Mutations in an antibody Fv directed at a DUF424 family protein

The target was a DUF424 family protein, or possibly one domain of it, from a Candidatus Lokiarchaeota archaeon. The site addressed by the antibody consisted mainly of β-strands and neighbouring loops, including the C-terminal end of the chain. All structures and binding outcomes described here were predicted by computation, and none was measured.

Target sequence: MKVYIKLHNKPSGQVIAVCDADLLGKVIKTKKLSINVSTGFYKGELISIEEAINILKNASNFNIIGSNIIAAVVRNKIIPDTAILKINNIPLAMKFII

Starting Fv: VH: EVQLVESGGGLVQPGGSLRLSCAASGYTFSDYVINWVRQAPGKGLEWVGDINTKTGKTNYNQNFKDRFTISRDKSKNTAYLQMNSLRAEDTAVYYCARTPKELFPGRMDYYWGQGTLVTVSS VL: DIQMTQSPSSLSASVGDRVTITCRASESDSFFGGYFRNWFQQKPGKAPKLLIYSAFLLQSGVPSRFSGSGSGTDFTLTISSLQPEDFATYYCHQLSIGSSAFGQGTKVEIK

Structure prediction before any mutation:
């Protein structure tokens, strides 16, 4: 199973974006929200979930979306399952340390 | 009951200095970041900076970085804004507000004090 | 630094009107994922009050006529049926690592 990972490096800190590969470019809609799984934010390297987990274990700030990557980050205790939001049955999580 | 109480505002001459306090109560001080936000009369909100109350790490709006310093005293559950080289345009109500240290999409808390007025005038 | 451009700067509306306020962040690489997007209400002489967090989530105690939406650099606040108590100034807000920024505000006045 593969995911896209992109590292956003800024003077203020690094944000790591991960999405399940099959979600890239899709729009997830509800009545109130339209979330674009945009290539500009998520399209980086295509890697295995194992490789993504190794990177995320040391990350302070990340944005992740998709059932496969979210299941893996919960299984590896990177986030608590209570911090996950589901938008139209697609799980996402963000974490930022300020 | 969560409370944030700003104090230390008042009248000060241009070029002067003033230290504001934000006294926090009703929650675990070290679990939150304290922000300073100001509002000039009739104007919008302007973020000044913040402090992680556990580590002491600060971030500043670049407009204020050279003149303003944010600090805290964990034993008093209090954050401070030291303002130096004050100018007339620094006249504003100064608010403190708290946010969680760890931000998740479903976990946001942004609680404001009532503000303290700083007037910089000859 | 991130600039938040809010539109309109002011508006006049009647009770019952649908009101939409928009906000655009200046940062080109951002959508939802690099930032938290919030909306605040402020009445004269009072501290701001959080209405919407994370672009679309309603703060506890806020009436359901308020809603938020967003994508990329753009996000909106909608009041579906304006009430007398909704006449206030509204600020969009972006929170990110090491920085925070407010829009210039939108004053909503009774017509």

Antibody residues are marked HC (heavy chain) or LC (light chain) and numbered sequentially along each chain; unmarked residues belong to the target. In the starting model, CDR-H3 lay along the strand leading to the terminal Ile98, while the light-chain loops covered the adjacent surface. Each design was made from, and compared with, the best sequence so far, called the parent sequence.

The first design, with proline in place of HC Thr53 in CDR-H2, left predicted affinity about the same. Neither residue made steady contact with the target, and the starting Fv remained the parent sequence.

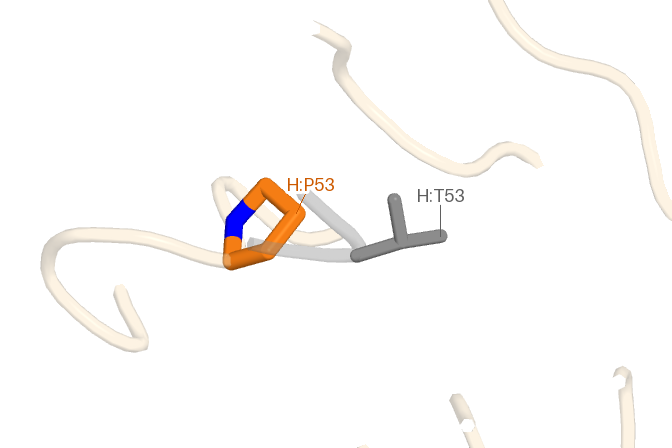
Proline in place of HC Thr53, with no target residue near enough to draw; close-ups show old side chains in gray, new ones in orange and target residues in blue. In every panel, a dashed line is a polar contact in that particular model; only those that persist from model to model count as bonds in the text.

Isoleucine in place of HC Pro105, in CDR-H3, gave a better predicted binder and was carried forward. Proline had rested against Leu85 and Met94. Isoleucine kept these contacts, reached Leu92 and Ala93, and formed a backbone hydrogen bond with Met94. Unlike proline, it has a backbone NH to offer a strand, so the gain probably reflected both strand pairing and wider hydrophobic contact.

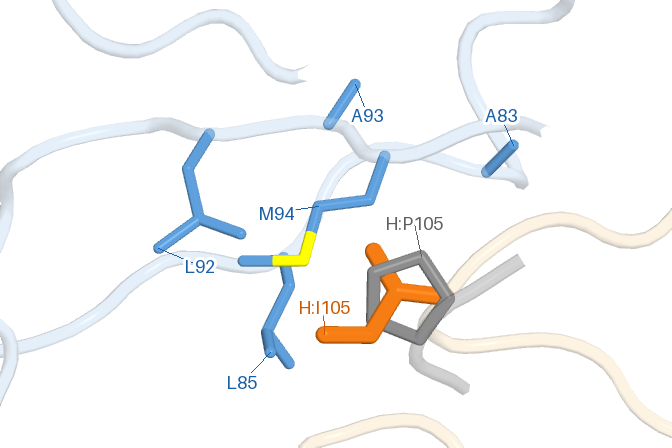
Isoleucine in place of HC Pro105, with Leu85, Leu92, Ala93 and Met94.

Methionine in place of HC Leu103, together with tyrosine in place of HC Phe104, was predicted to boost binding, and both entered the parent sequence. Methionine, like leucine, touched Phe96 and Ile98 and paired with the Phe96 backbone. Tyrosine met the same Ile79, Pro80, Ala83 and Lys95 as phenylalanine. These unchanged contacts did not explain the improvement.

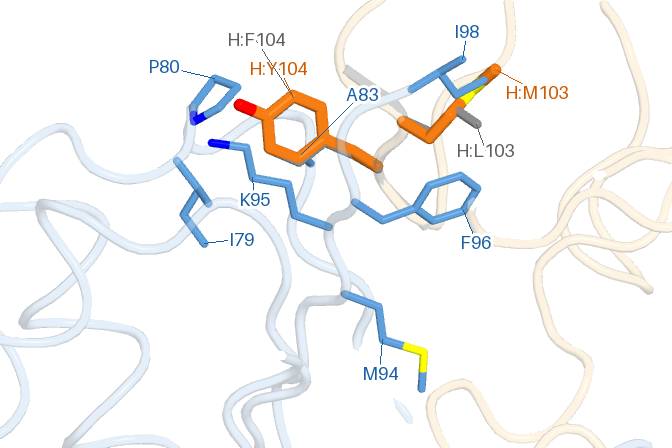
Methionine and tyrosine in place of HC Leu103 and HC Phe104, with Ile79, Pro80, Ala83, Lys95, Phe96 and Ile98.

With proline in place of HC Ile105, predicted affinity fell sharply, and isoleucine was retained. The reversion removed the backbone bond to Met94 and the contacts with Leu92 and Ala93, and a nearby salt bridge from HC Glu102 to Lys95 also disappeared. The preference for isoleucine thus held in a second sequence background.

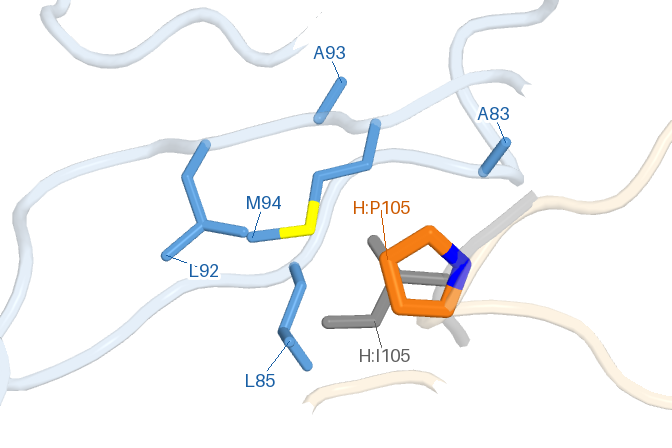
Proline in place of HC Ile105, with Leu85, Leu92, Ala93 and Met94.

Leucine in place of LC Phe32, in CDR-L1, underperformed in silico and was discarded. The phenyl ring had spanned Val15, Asn63, Met94, Lys95 and Phe96, whereas leucine reached only Phe96. Hydrophobicity alone appeared insufficient here, presumably because a broad, flat ring was needed to bridge the adjacent strands.

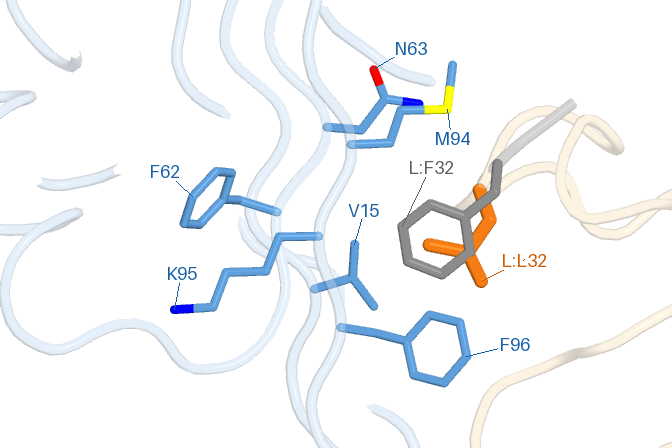
Leucine in place of LC Phe32, with Val15, Asn63, Met94, Lys95 and Phe96.

Another design combined histidine in place of HC Tyr104, threonine in place of LC Ser30 and isoleucine in place of LC Phe32. It was a poorer predicted binder and was not kept. Histidine lost Ile79 and Pro80, threonine grazed Asn63 where serine had grazed Phe41, and isoleucine held only Val15 and Phe96. The missing phenyl ring was a plausible cause, although no mutation was isolated.

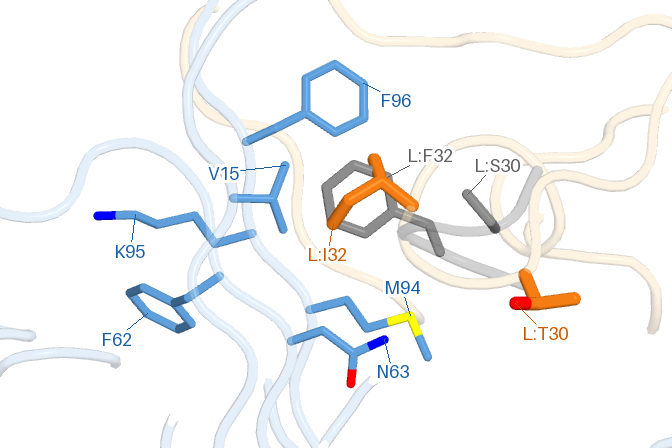
Threonine and isoleucine in place of LC Ser30 and LC Phe32, with Val15, Asn63, Met94 and Phe96.

Valine in place of HC Met103, asparagine in place of LC Gly34 and leucine in place of LC Ile97 together outperformed the parent sequence in silico, and all were adopted. Valine preserved the contacts of methionine, and LC position 34 still had no steady partner. Leucine, in CDR-L3, added Gly13 to contacts with Ser12, Asn61 and Phe96. Elsewhere, the LC Ser30 backbone bonded to Asn63, and LC Phe32 exchanged Asn63 for Asn61 and Phe62. A closer fit of CDR-L1 may have helped, but no single mutation could be credited.

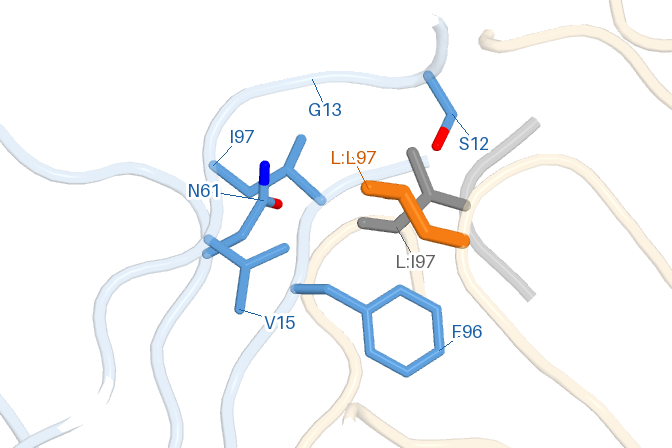
Leucine in place of LC Ile97, with Ser12, Gly13, Asn61 and Phe96.

Tryptophan in place of HC Lys101 and aspartate in place of LC Phe31 were jointly expected to hurt binding, so neither was retained. Tryptophan kept the backbone bond to Ile98 and added contact with Ile97. Aspartate gained a salt bridge to Lys10 and stayed against Val15 and Phe41, but lost His8, while LC Ser30 and LC Phe32 gave up their contacts with Asn63, Asn61 and Phe62. The new charge pair may have been poor compensation for an aromatic ring on a partly nonpolar patch.

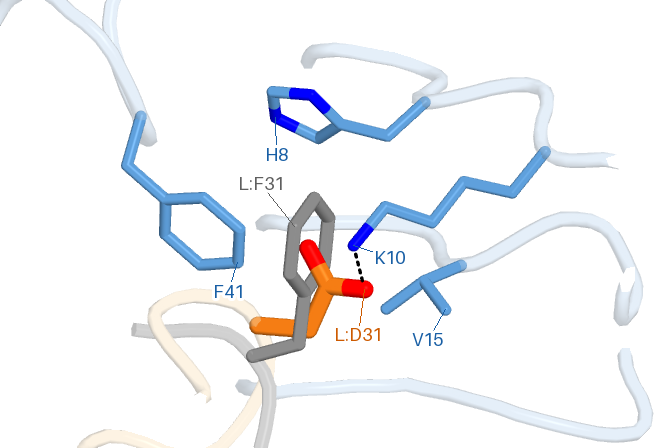
Aspartate in place of LC Phe31, with His8, Lys10, Val15 and Phe41.

Predicted affinity fell with glycine in place of LC Ser30 and histidine in place of LC Phe32, and the parent sequence stood. Glycine made a backbone bond to Lys10, replacing serine's contacts with Phe41 and Asn63. Histidine left the whole patch occupied by phenylalanine and touched Phe41 instead. A more flexible backbone and a smaller, polar ring may both have displaced the loop.

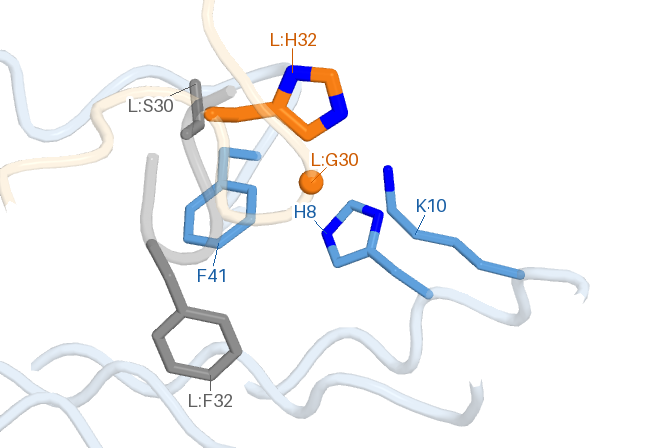
Glycine and histidine in place of LC Ser30 and LC Phe32, with His8, Lys10 and Phe41, the old binder overlaid on the new pose.

Leucine in place of HC Val103, with methionine in place of LC Phe31, gave a much poorer predicted binder, which was set aside. Leucine kept its backbone bond to Phe96 but no longer packed against that residue. Methionine lost His8, and the bond from LC Ser30 to Asn63 vanished. These modest changes did not fully explain so large a drop.

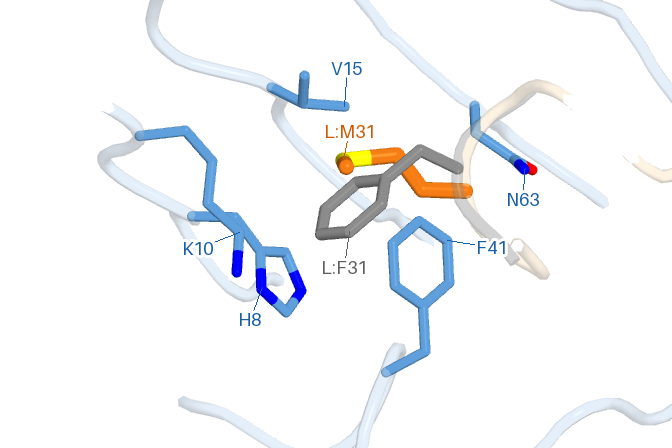
Methionine in place of LC Phe31, with His8, Lys10, Val15, Phe41 and Asn63.

Valine in place of HC Arg107, in CDR-H3, made little difference to predicted binding and was not adopted. Both side chains lay against Ala83, suggesting that the positive charge contributed little.

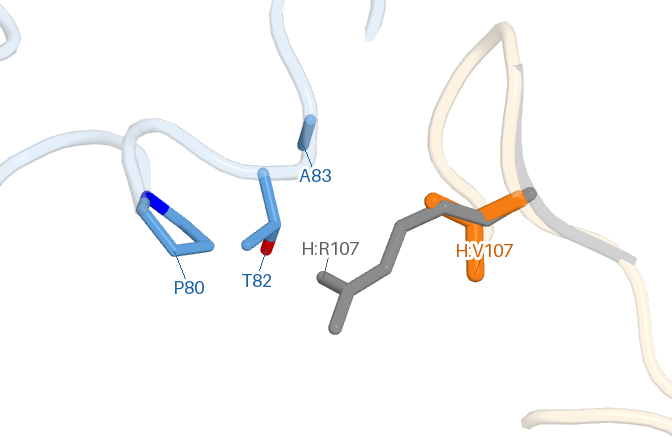
Valine in place of HC Arg107, with Pro80, Thr82 and Ala83.

Threonine in place of HC Asn52, asparagine in place of HC Arg107 and arginine in place of LC Tyr35 were together predicted to diminish binding, and were dropped. Threonine preserved a hydrogen bond to the Ile98 backbone, but asparagine lost Ala83. Arginine kept Leu33 and Met94 and bonded to the Ser34 backbone, yet lost Ile35; its charge may have suited this hydrophobic patch poorly. LC Ser30 and LC Phe32 again lost contacts around Asn61 to Asn63.

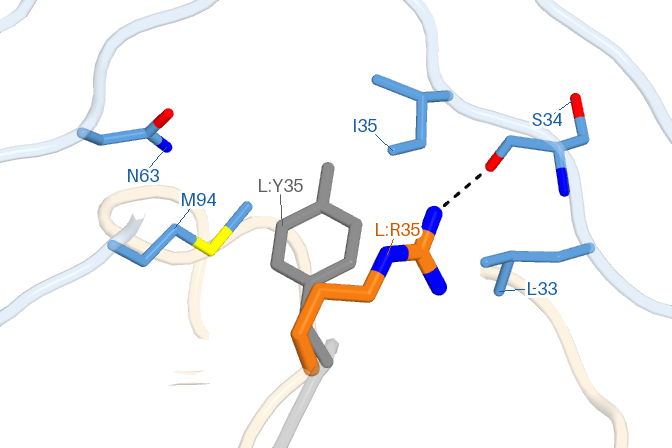
Arginine in place of LC Tyr35, with Leu33, Ser34, Ile35 and Met94.

A design with serine in place of HC Asp50, threonine in place of HC Val103 and isoleucine in place of LC Phe32 underperformed badly in silico and was rejected. Serine, like aspartate, only brushed Ile98. The more polar threonine held Phe96 but lost Ile98, and isoleucine retained only Phe96 of the ring's many partners. Reduced nonpolar contact on both chains was the likely cost.

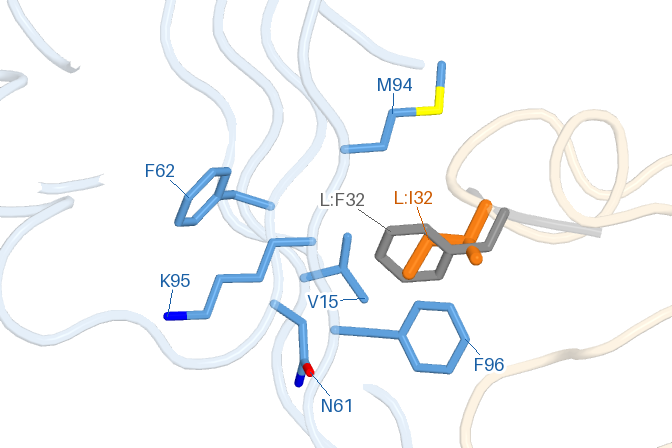
Isoleucine in place of LC Phe32, with Val15, Asn61, Phe62, Met94, Lys95 and Phe96.

Isoleucine in place of HC Val103 and methionine in place of LC Tyr35 lowered predicted affinity, leaving the parent sequence unchanged. Both new residues kept the partners of the old ones. However, LC Ser30 lost Asn63 and LC Phe32 lost Asn61 and Phe62, so the penalty may have arisen indirectly, through the seating of CDR-L1.

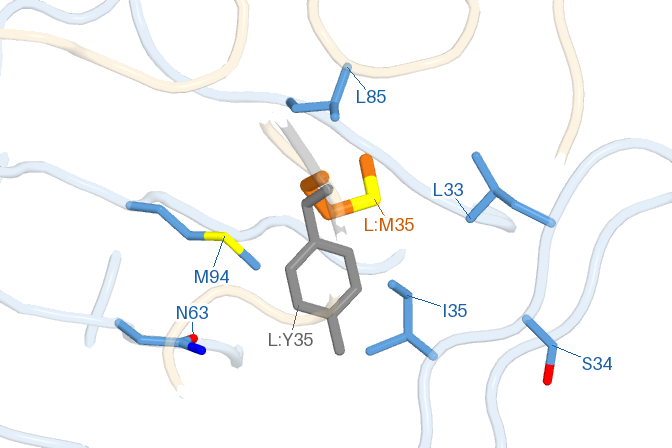
Methionine in place of LC Tyr35, with Leu33, Ile35 and Met94.

Glutamate in place of HC Tyr104, with isoleucine in place of LC Leu97, performed about as well as the parent sequence in silico and did not replace it. Glutamate kept Ala83 and Lys95 but lost Ile79 and Pro80, and isoleucine lost Gly13. Those contacts seemed dispensable in this combination, perhaps because a negative charge beside Lys95 offset their loss.

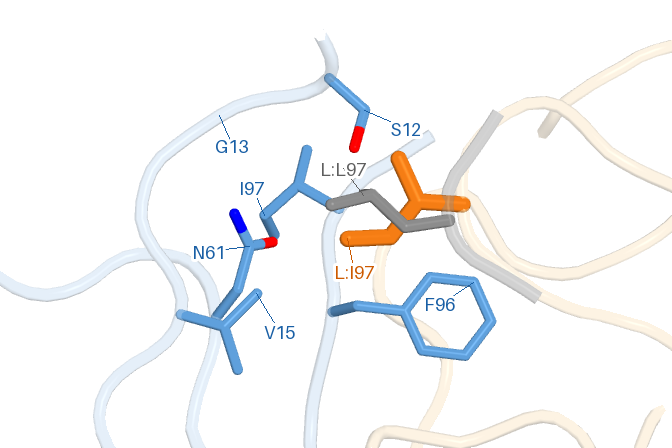
Isoleucine in place of LC Leu97, with Ser12, Gly13, Asn61 and Phe96.

Glycine in place of HC Tyr104, lysine in place of LC Phe56 and phenylalanine in place of LC Leu97 were predicted to diminish binding greatly, and none was kept. Glycine only skimmed Met94 and Lys95. In CDR-L2, LC Phe56 had covered Lys32, Leu33, Leu85 and Ile87, whereas lysine scarcely reached Leu33. The new CDR-L3 phenylalanine added Val15, which apparently could not make up for the removal of two aromatic side chains elsewhere.

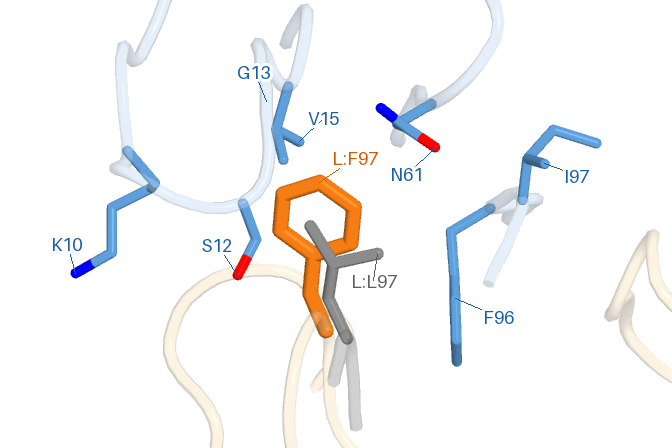
Phenylalanine in place of LC Leu97, with Ser12, Gly13, Val15, Asn61 and Phe96.

The best design overall was therefore the seventh, a far better predicted binder than the starting Fv, with a confidently modelled interface. It carried HC Val103, HC Tyr104, HC Ile105, LC Asn34 and LC Leu97 as its mutations.

Final Fv: VH: EVQLVESGGGLVQPGGSLRLSCAASGYTFSDYVINWVRQAPGKGLEWVGDINTKTGKTNYNQNFKDRFTISRDKSKNTAYLQMNSLRAEDTAVYYCARTPKEVYIGRMDYYWGQGTLVTVSS VL: DIQMTQSPSSLSASVGDRVTITCRASESDSFFGNYFRNWFQQKPGKAPKLLIYSAFLLQSGVPSRFSGSGSGTDFTLTISSLQPEDFATYYCHQLSLGSSAFGQGTKVEIK

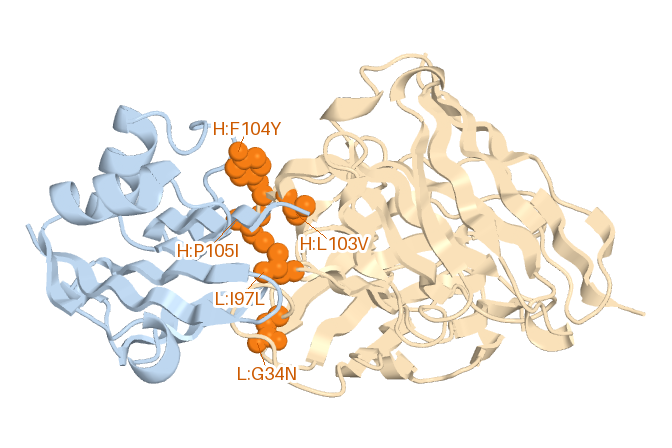
The final complex, with the target in pale blue, the binder in pale orange and side chains that differ from the start as orange spheres.

Taken together, the predictions favored a CDR-H3 that paired like a strand with the target's C-terminal segment, through backbone bonds from HC positions 101, 103 and 105 to Ile98, Phe96 and Met94. The clearest preferences were isoleucine at HC position 105, against Leu85 and Met94, and phenylalanine at LC position 32, between Val15 and Phe96. Combined mutations more tentatively supported aromatic residues at LC positions 31, 35 and 56, valine at HC position 103 and an aliphatic residue at LC position 97. HC position 104 accommodated tyrosine or glutamate, while HC positions 53 and 107 each tolerated the substitution tested alone. The changes to avoid were proline at HC position 105, smaller side chains at LC position 32 and, with less certainty, charged residues on the nonpolar patches covered by the light chain.